Scientist: A helix phenylalanine beside an edge strand stands out in this site on a putative pterin-4-alpha-carbinolamine dehydratase from Actinomycetota.

The target: MSTPEGWREEDDALVREFELASFPAAIAFVSCVAELAERENHHPDIDIRYRRVTVRWTTHSEGGVTERDREMASRTSACEPT

The starting minibinder: GPFYEFYEDDDGSATLTVSDNWIMEGRKEDDNTILATFYNKDRPDSYWYVKITLDEDGEPRLRITPHNKQ

Co-folded model of the target and the binder:
């Protein structure tokens, strides 16, 4: 699977920044991602700067990006409101 | 109306309800830092660490890392 749309590879991780309409919308987005991570038992690093959310997926035990990270990145993008 | 609220109790604790099922709660460490946990209220044993600071414009920055799930 190639790098998911909107994501970039940086320092052995898949990274994307999402800009939400408001801080509460940013928090709701992060809650969606956290729910996904808990269900799949694979967890990203998340940085919220007010309305901007940066999500970073990697597989620490593998030392870099795996197919699982690419799948999780795609599903993370689905948490963005339409 | 507000989509979130921080409440500071008499003992210095702070709680933020962030969504229907997700809670962020912790404690003020100094004037500019709150250390918190972030968890689903139905599964409180599975939680994330959160460091909350304010940027130069007074807006929140949250760094969220999983606990025991890496």
């Amino acid at each position: 699977m190639s790098t998911p749309e909107g994501w970039r590879e940086e320092d052995d991780a898949l990274v994307r920044e999402f800009e939400l309409a408001s801080f509460p919308a940013a928090i709701a987005f992060v809650s969606c991602v956290a729910e996904l991570a808990e269900r799949e038992n694979h967890h990203p690093d998340i940085d919220i700067r007010y309305r901007r959310v940066t999500v970073r997926w990697t597989t620490h035990s593998e030392g870099g990006v795996t197919e699982r990270d690419r799948e999780m990145a795609s599903r993370t993008s689905a948490c963005e409101p339409t | 109306g507000p989509f979130y609220e921080f409440y500071e109790d008499d003992d210095g604790s702070a709680t933020l309800t962030v969504s229907d099922n997700w809670i962020m709660e912790g404690r003020k460490e100094d004037d500019n830092t709150i250390l918190a946990t972030f968890y689903n209220k139905d599964r409180p044993d599975s939680y994330w660490y959160v460091k909350i600071t304010l940027d130069e414009d007074g807006e929140p920055r949250l760094r969220i890392t999983p606990h025991n799930k890496q």

Colleague: The structures and every effect on binding come from computation, not experiment. Binder strand 5 pairs with the target strand around I48, while binder W22, F38 and W48 lie against the helix carrying target A34. Residues are the binder's unless marked as the target's.

Scientist: F3, in a loop, has no lasting target contact. Does F3W make a weaker binder?

Colleague: Not weaker, just equivalent in the prediction. W3 reaches target F23 and P24, but that extra packing apparently adds little.

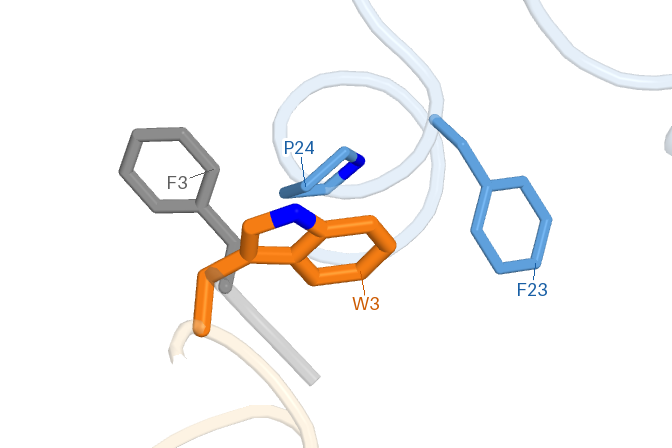
F3W near target F23 and P24, with the old side chain gray, the new orange and target residues blue. In every panel, a dashed line is a polar contact in that particular model; a bond that most other predictions lack is treated as absent in the text.

Scientist: F38, on strand 3, rests on target V30 and A34. Estimate whether F38I improves, impairs or maintains binding.

Colleague: Likely impairs it, severely. I38 loses those contacts, W22 leaves target S31, and N40 loses its hydrogen bond to target E35. The shorter, branched side chain probably cannot reach the helix, unsettling its neighbours.

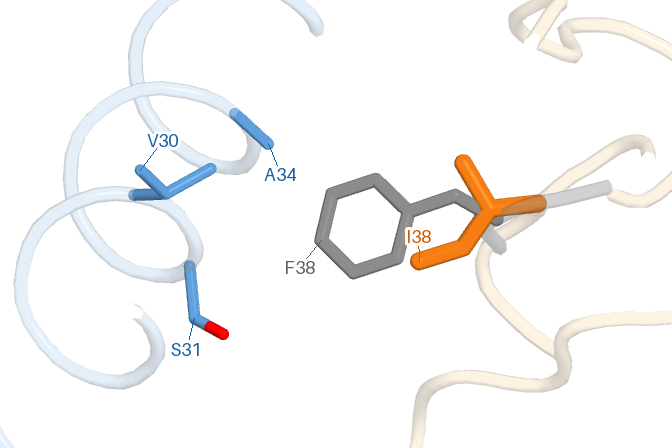
F38I with target V30, S31 and A34.

Scientist: R63, on strand 5, grazes target I46 and D47. Is R63L an upgrade?

Colleague: More of a predicted sidegrade. L63 leans on target D47, F3 meets target I27, and the tail reaches target H60. The arginine's charge seems dispensable.

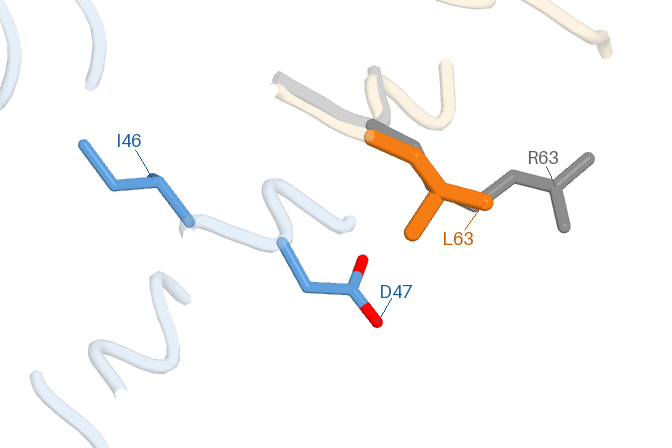
R63L with target I46 and D47.

Scientist: P66 sits against target H43. Does P66L weaken binding?

Colleague: Yes, greatly, in the model. L66 still touches target H43, and R63 gains a salt bridge to target D47, though near the like-charged target R49. Contacts hardly explain the drop; perhaps proline's rigid ring shapes the end of strand 5.

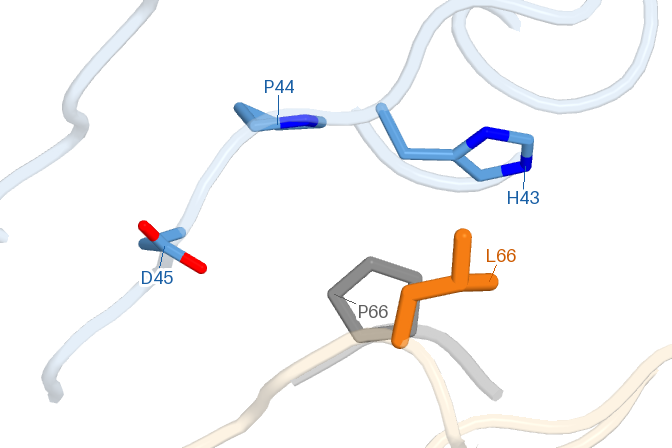
P66L with target H43, P44 and D45.

Scientist: Y4, in the binder's helix, touches target P24. What is your estimate for Y4T?

Colleague: It likely maintains binding. T4 loses the contact, suggesting that it contributes little.

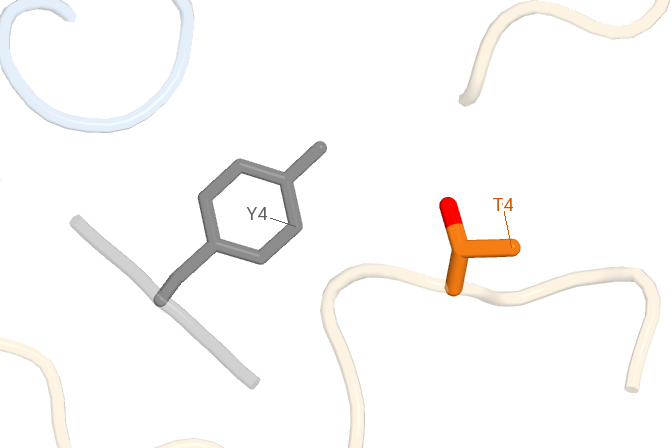
Y4T, with the old binder overlaid on the new pose.

Scientist: R61, on strand 5, forms a salt bridge with target D47 and lies against the positive target R49. Is R61N an upgrade?

Colleague: No, a predicted sidegrade. N61 still touches target R49. Losing an attraction and a repulsion together may even out.

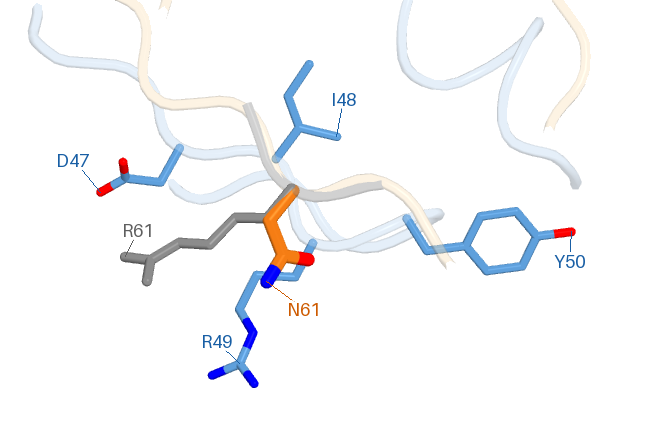
R61N with target D47, I48, R49 and Y50.

Scientist: S19, on strand 1, just brushes target S31. Would S19Y give a weaker binder?

Colleague: An equivalent one is expected. Y19 settles on target A28, probably too small a patch to matter.

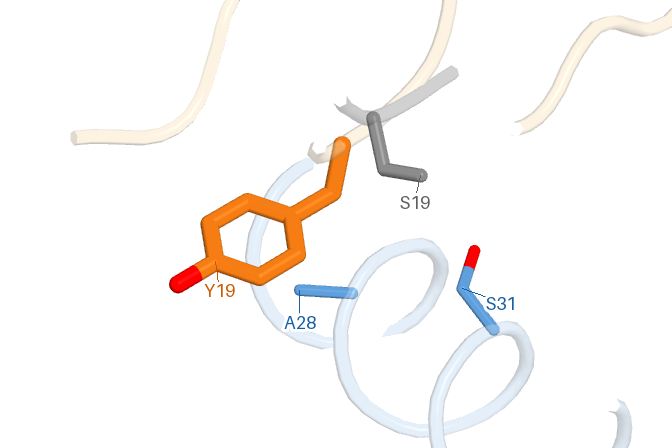
S19Y with target A28 and S31.

Scientist: L62 nestles against target F23 and I48, and its backbone hydrogen-bonds to the latter. Does L62V improve, impair or maintain binding?

Colleague: It likely impairs it badly. V62 keeps the same partners, so they alone don't explain it. Valine is a carbon shorter and may underfill the hydrophobic space between the target's helix and strand.

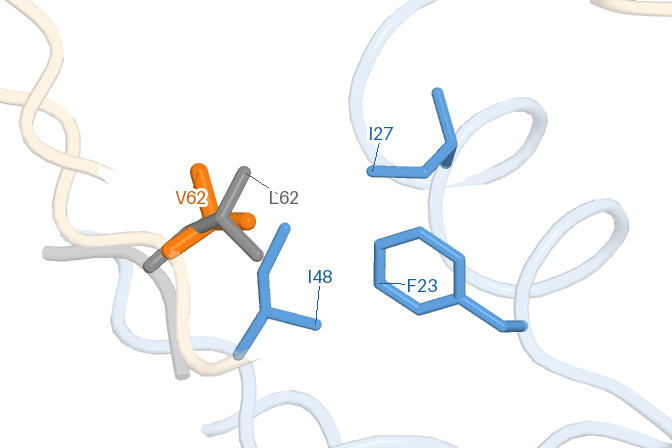
L62V with target F23, I27 and I48.

Scientist: Back to F3, with no stable contact. Is F3M an upgrade?

Colleague: A sidegrade, by prediction. M3 finds no steady partner either, though the tail reaches target H60. With tryptophan also tolerated, this position seems permissive.

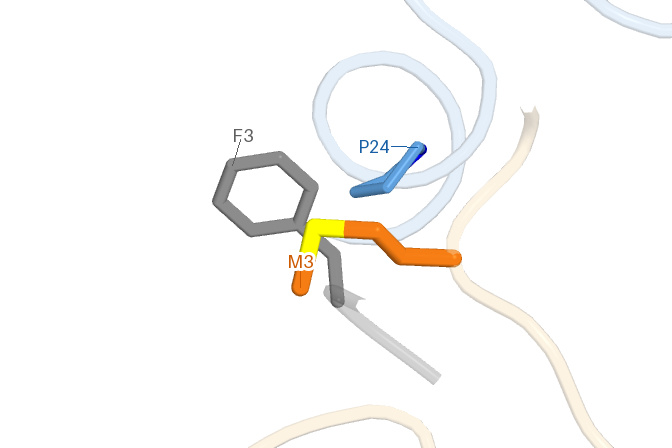
F3M near target P24.

Scientist: Q70, the binder's terminal residue, skims target H43, P44 and H60. Does Q70N weaken binding?

Colleague: Not weaker; predicted stronger, in fact, and this design replaces the starting one as the baseline. N70 hydrogen-bonds to target N41 and, through its backbone, to target H42 and H43. N68 also bonds to target N41 and H43. The shorter amide probably lets the tail settle against this polar loop.

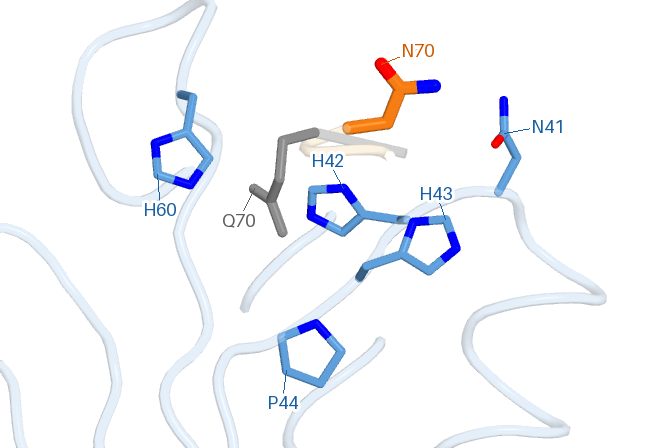
Q70N with target N41, H42, H43, P44 and H60.

Scientist: D42, in a loop, holds no target contact. How do you estimate D42K?

Colleague: Likely maintains binding. K42 has no partner either, which may be why reversing the charge matters little.

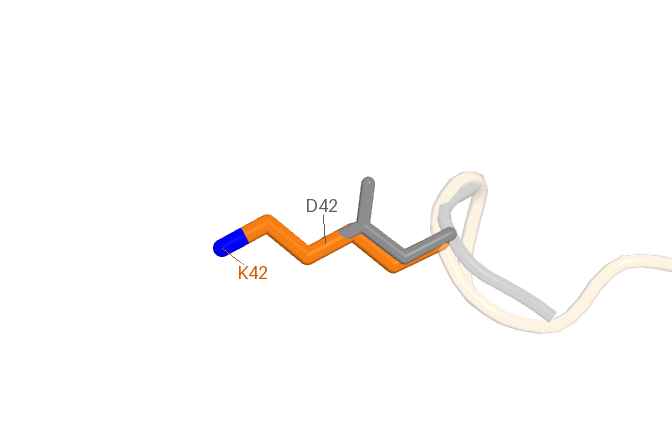
Close-up of D42K.

Scientist: In this baseline, Y4 rests on target F23 and P24. Is Y4E an upgrade?

Colleague: No, a predicted downgrade. E4 loses both contacts. Threonine also lost contact without penalty, albeit in the earlier baseline, so the trouble may be a negative charge near this hydrophobic patch.

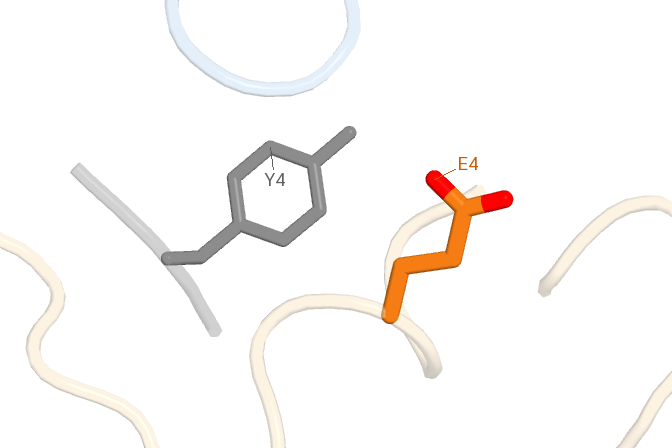
Y4E, with the old binder overlaid on the new pose.

Scientist: K69, in the tail, grazes target H60. Does K69R make a weaker binder?

Colleague: Just an equivalent one, as modelled. R69 forms a salt bridge with target D45 and a hydrogen bond with target H60. But N70 rearranges its bonds and loses target N41, which may offset the gain.

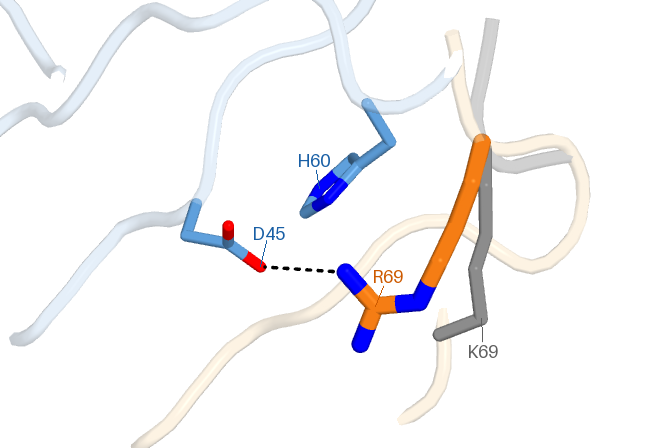
K69R with target D45 and H60.

Scientist: N40, on strand 3, hydrogen-bonds to target E35. Estimate the effect of N40G.

Colleague: Binding is likely maintained. The bond disappears, while R43 comes to rest on target E38. Water may readily replace such a bond.

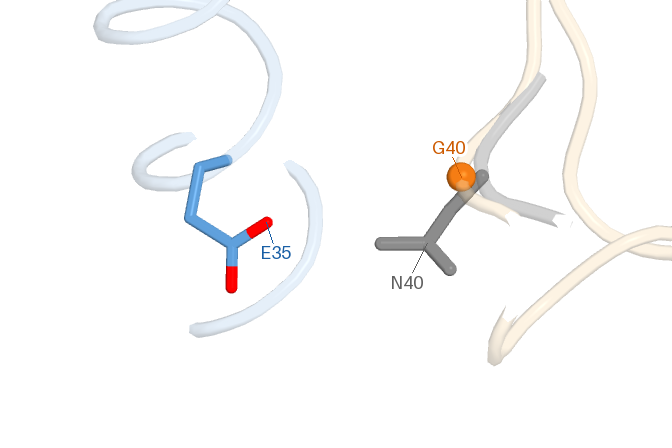
N40G with target E35.

Scientist: D9 sits in a loop without a regular target contact. Is D9K an upgrade?

Colleague: Yes, a predicted upgrade, and the new baseline, alongside Q70N. K9 makes no steady contact itself, but F3 now meets target F23 and F38 adds target S31. The effect is presumably indirect, perhaps from easing repulsion within an acidic stretch of the binder.

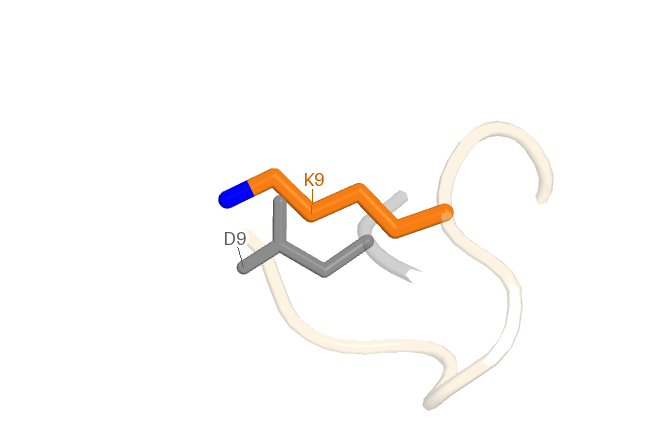
Close-up of D9K.

Scientist: L16, on strand 1, has no persistent target contact. Does L16M weaken binding?

Colleague: Yes, weaker binding is predicted. M16 only brushes target I27, while P2 loses target F23 and F38 loses target S31. Leucine may brace the interface from behind better than flexible methionine does.

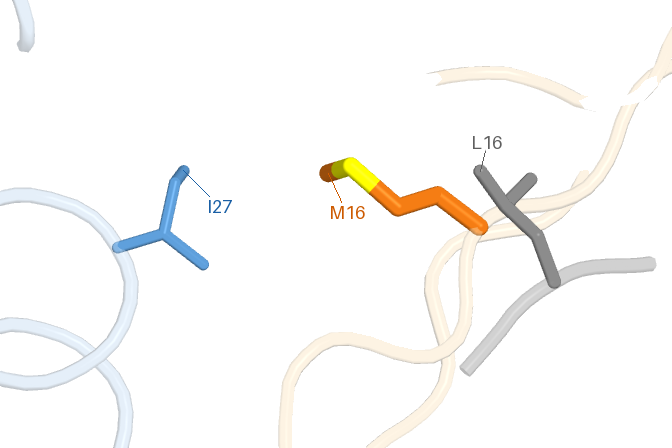
L16M with target I27.

Scientist: K69 still only skims target H60. What do you estimate for K69R with D9K present?

Colleague: Likely maintains binding. R69 again engages target D45 and H60, and N70 again gives up target N41. The two residues seem to trade contacts.

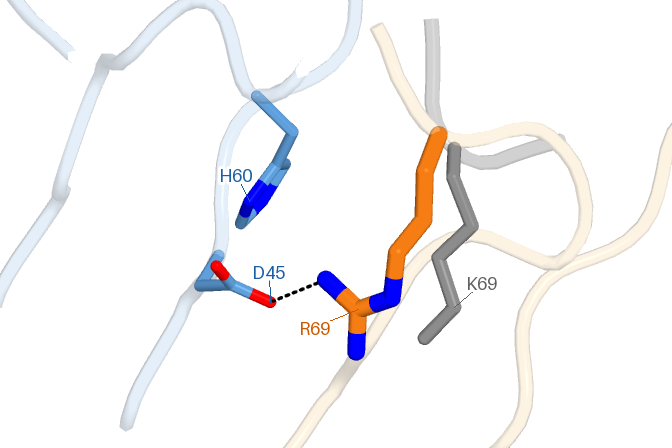
K69R with target D45 and H60.

Scientist: R61 still pairs with target D47 beside target R49. Is R61N an upgrade on this baseline?

Colleague: Again a predicted sidegrade. N61 stays against target R49, and R63 takes over the salt bridge to target D47, which may compensate.

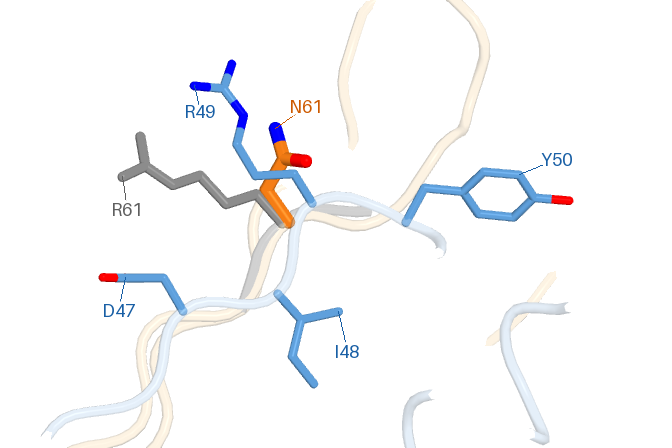
R61N with target D47, I48, R49 and Y50.

Scientist: The binder's own D45, in a loop, has no firm target contact. Does D45E weaken binding?

Colleague: Not weaker, just equivalent by computation. E45 keeps the charge and finds no partner, so presumably little changes.

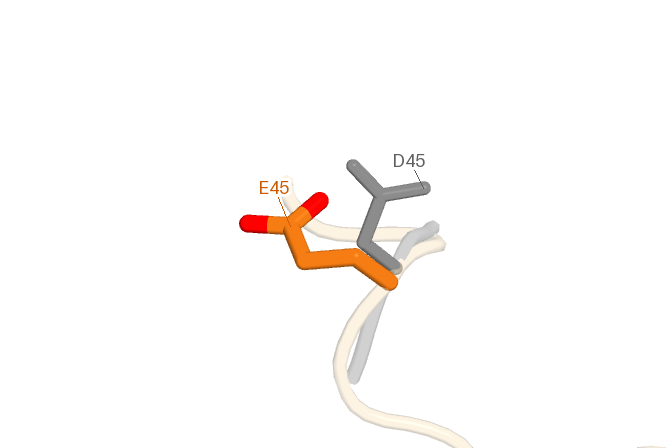
Close-up of binder D45E.

Scientist: Which design comes out best, and what does this target want?

Colleague: The one carrying just Q70N and D9K, with a confidently modelled interface and far better predicted binding than the start: GPFYEFYEKDDGSATLTVSDNWIMEGRKEDDNTILATFYNKDRPDSYWYVKITLDEDGEPRLRITPHNKN

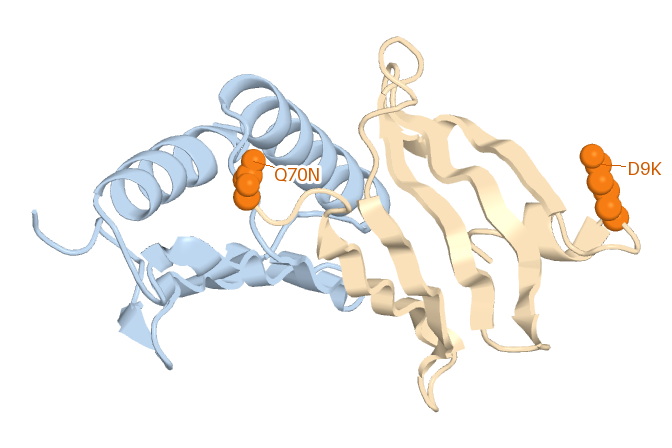
The final complex, target pale blue and binder pale orange, with side chains that differ from the start as orange spheres.

Colleague: The predictions favor a strand paired with target I46, I48 and Y50, with leucine at 62 against target F23 and I48, and proline at 66 by target H43. They favor phenylalanine at 38 on the target helix, flanked by W22 and W48, whose roles no substitution tests. Asparagine at 70 suits the target's polar loop, while lysine at 9 and leucine at 16 seem to help indirectly.

They disfavor shorter, branched side chains at 38 and 62, leucine at 66, methionine at 16 and glutamate at 4. Extra packing at 3 or 19, or a salt bridge from 69, brings no clear predicted gain.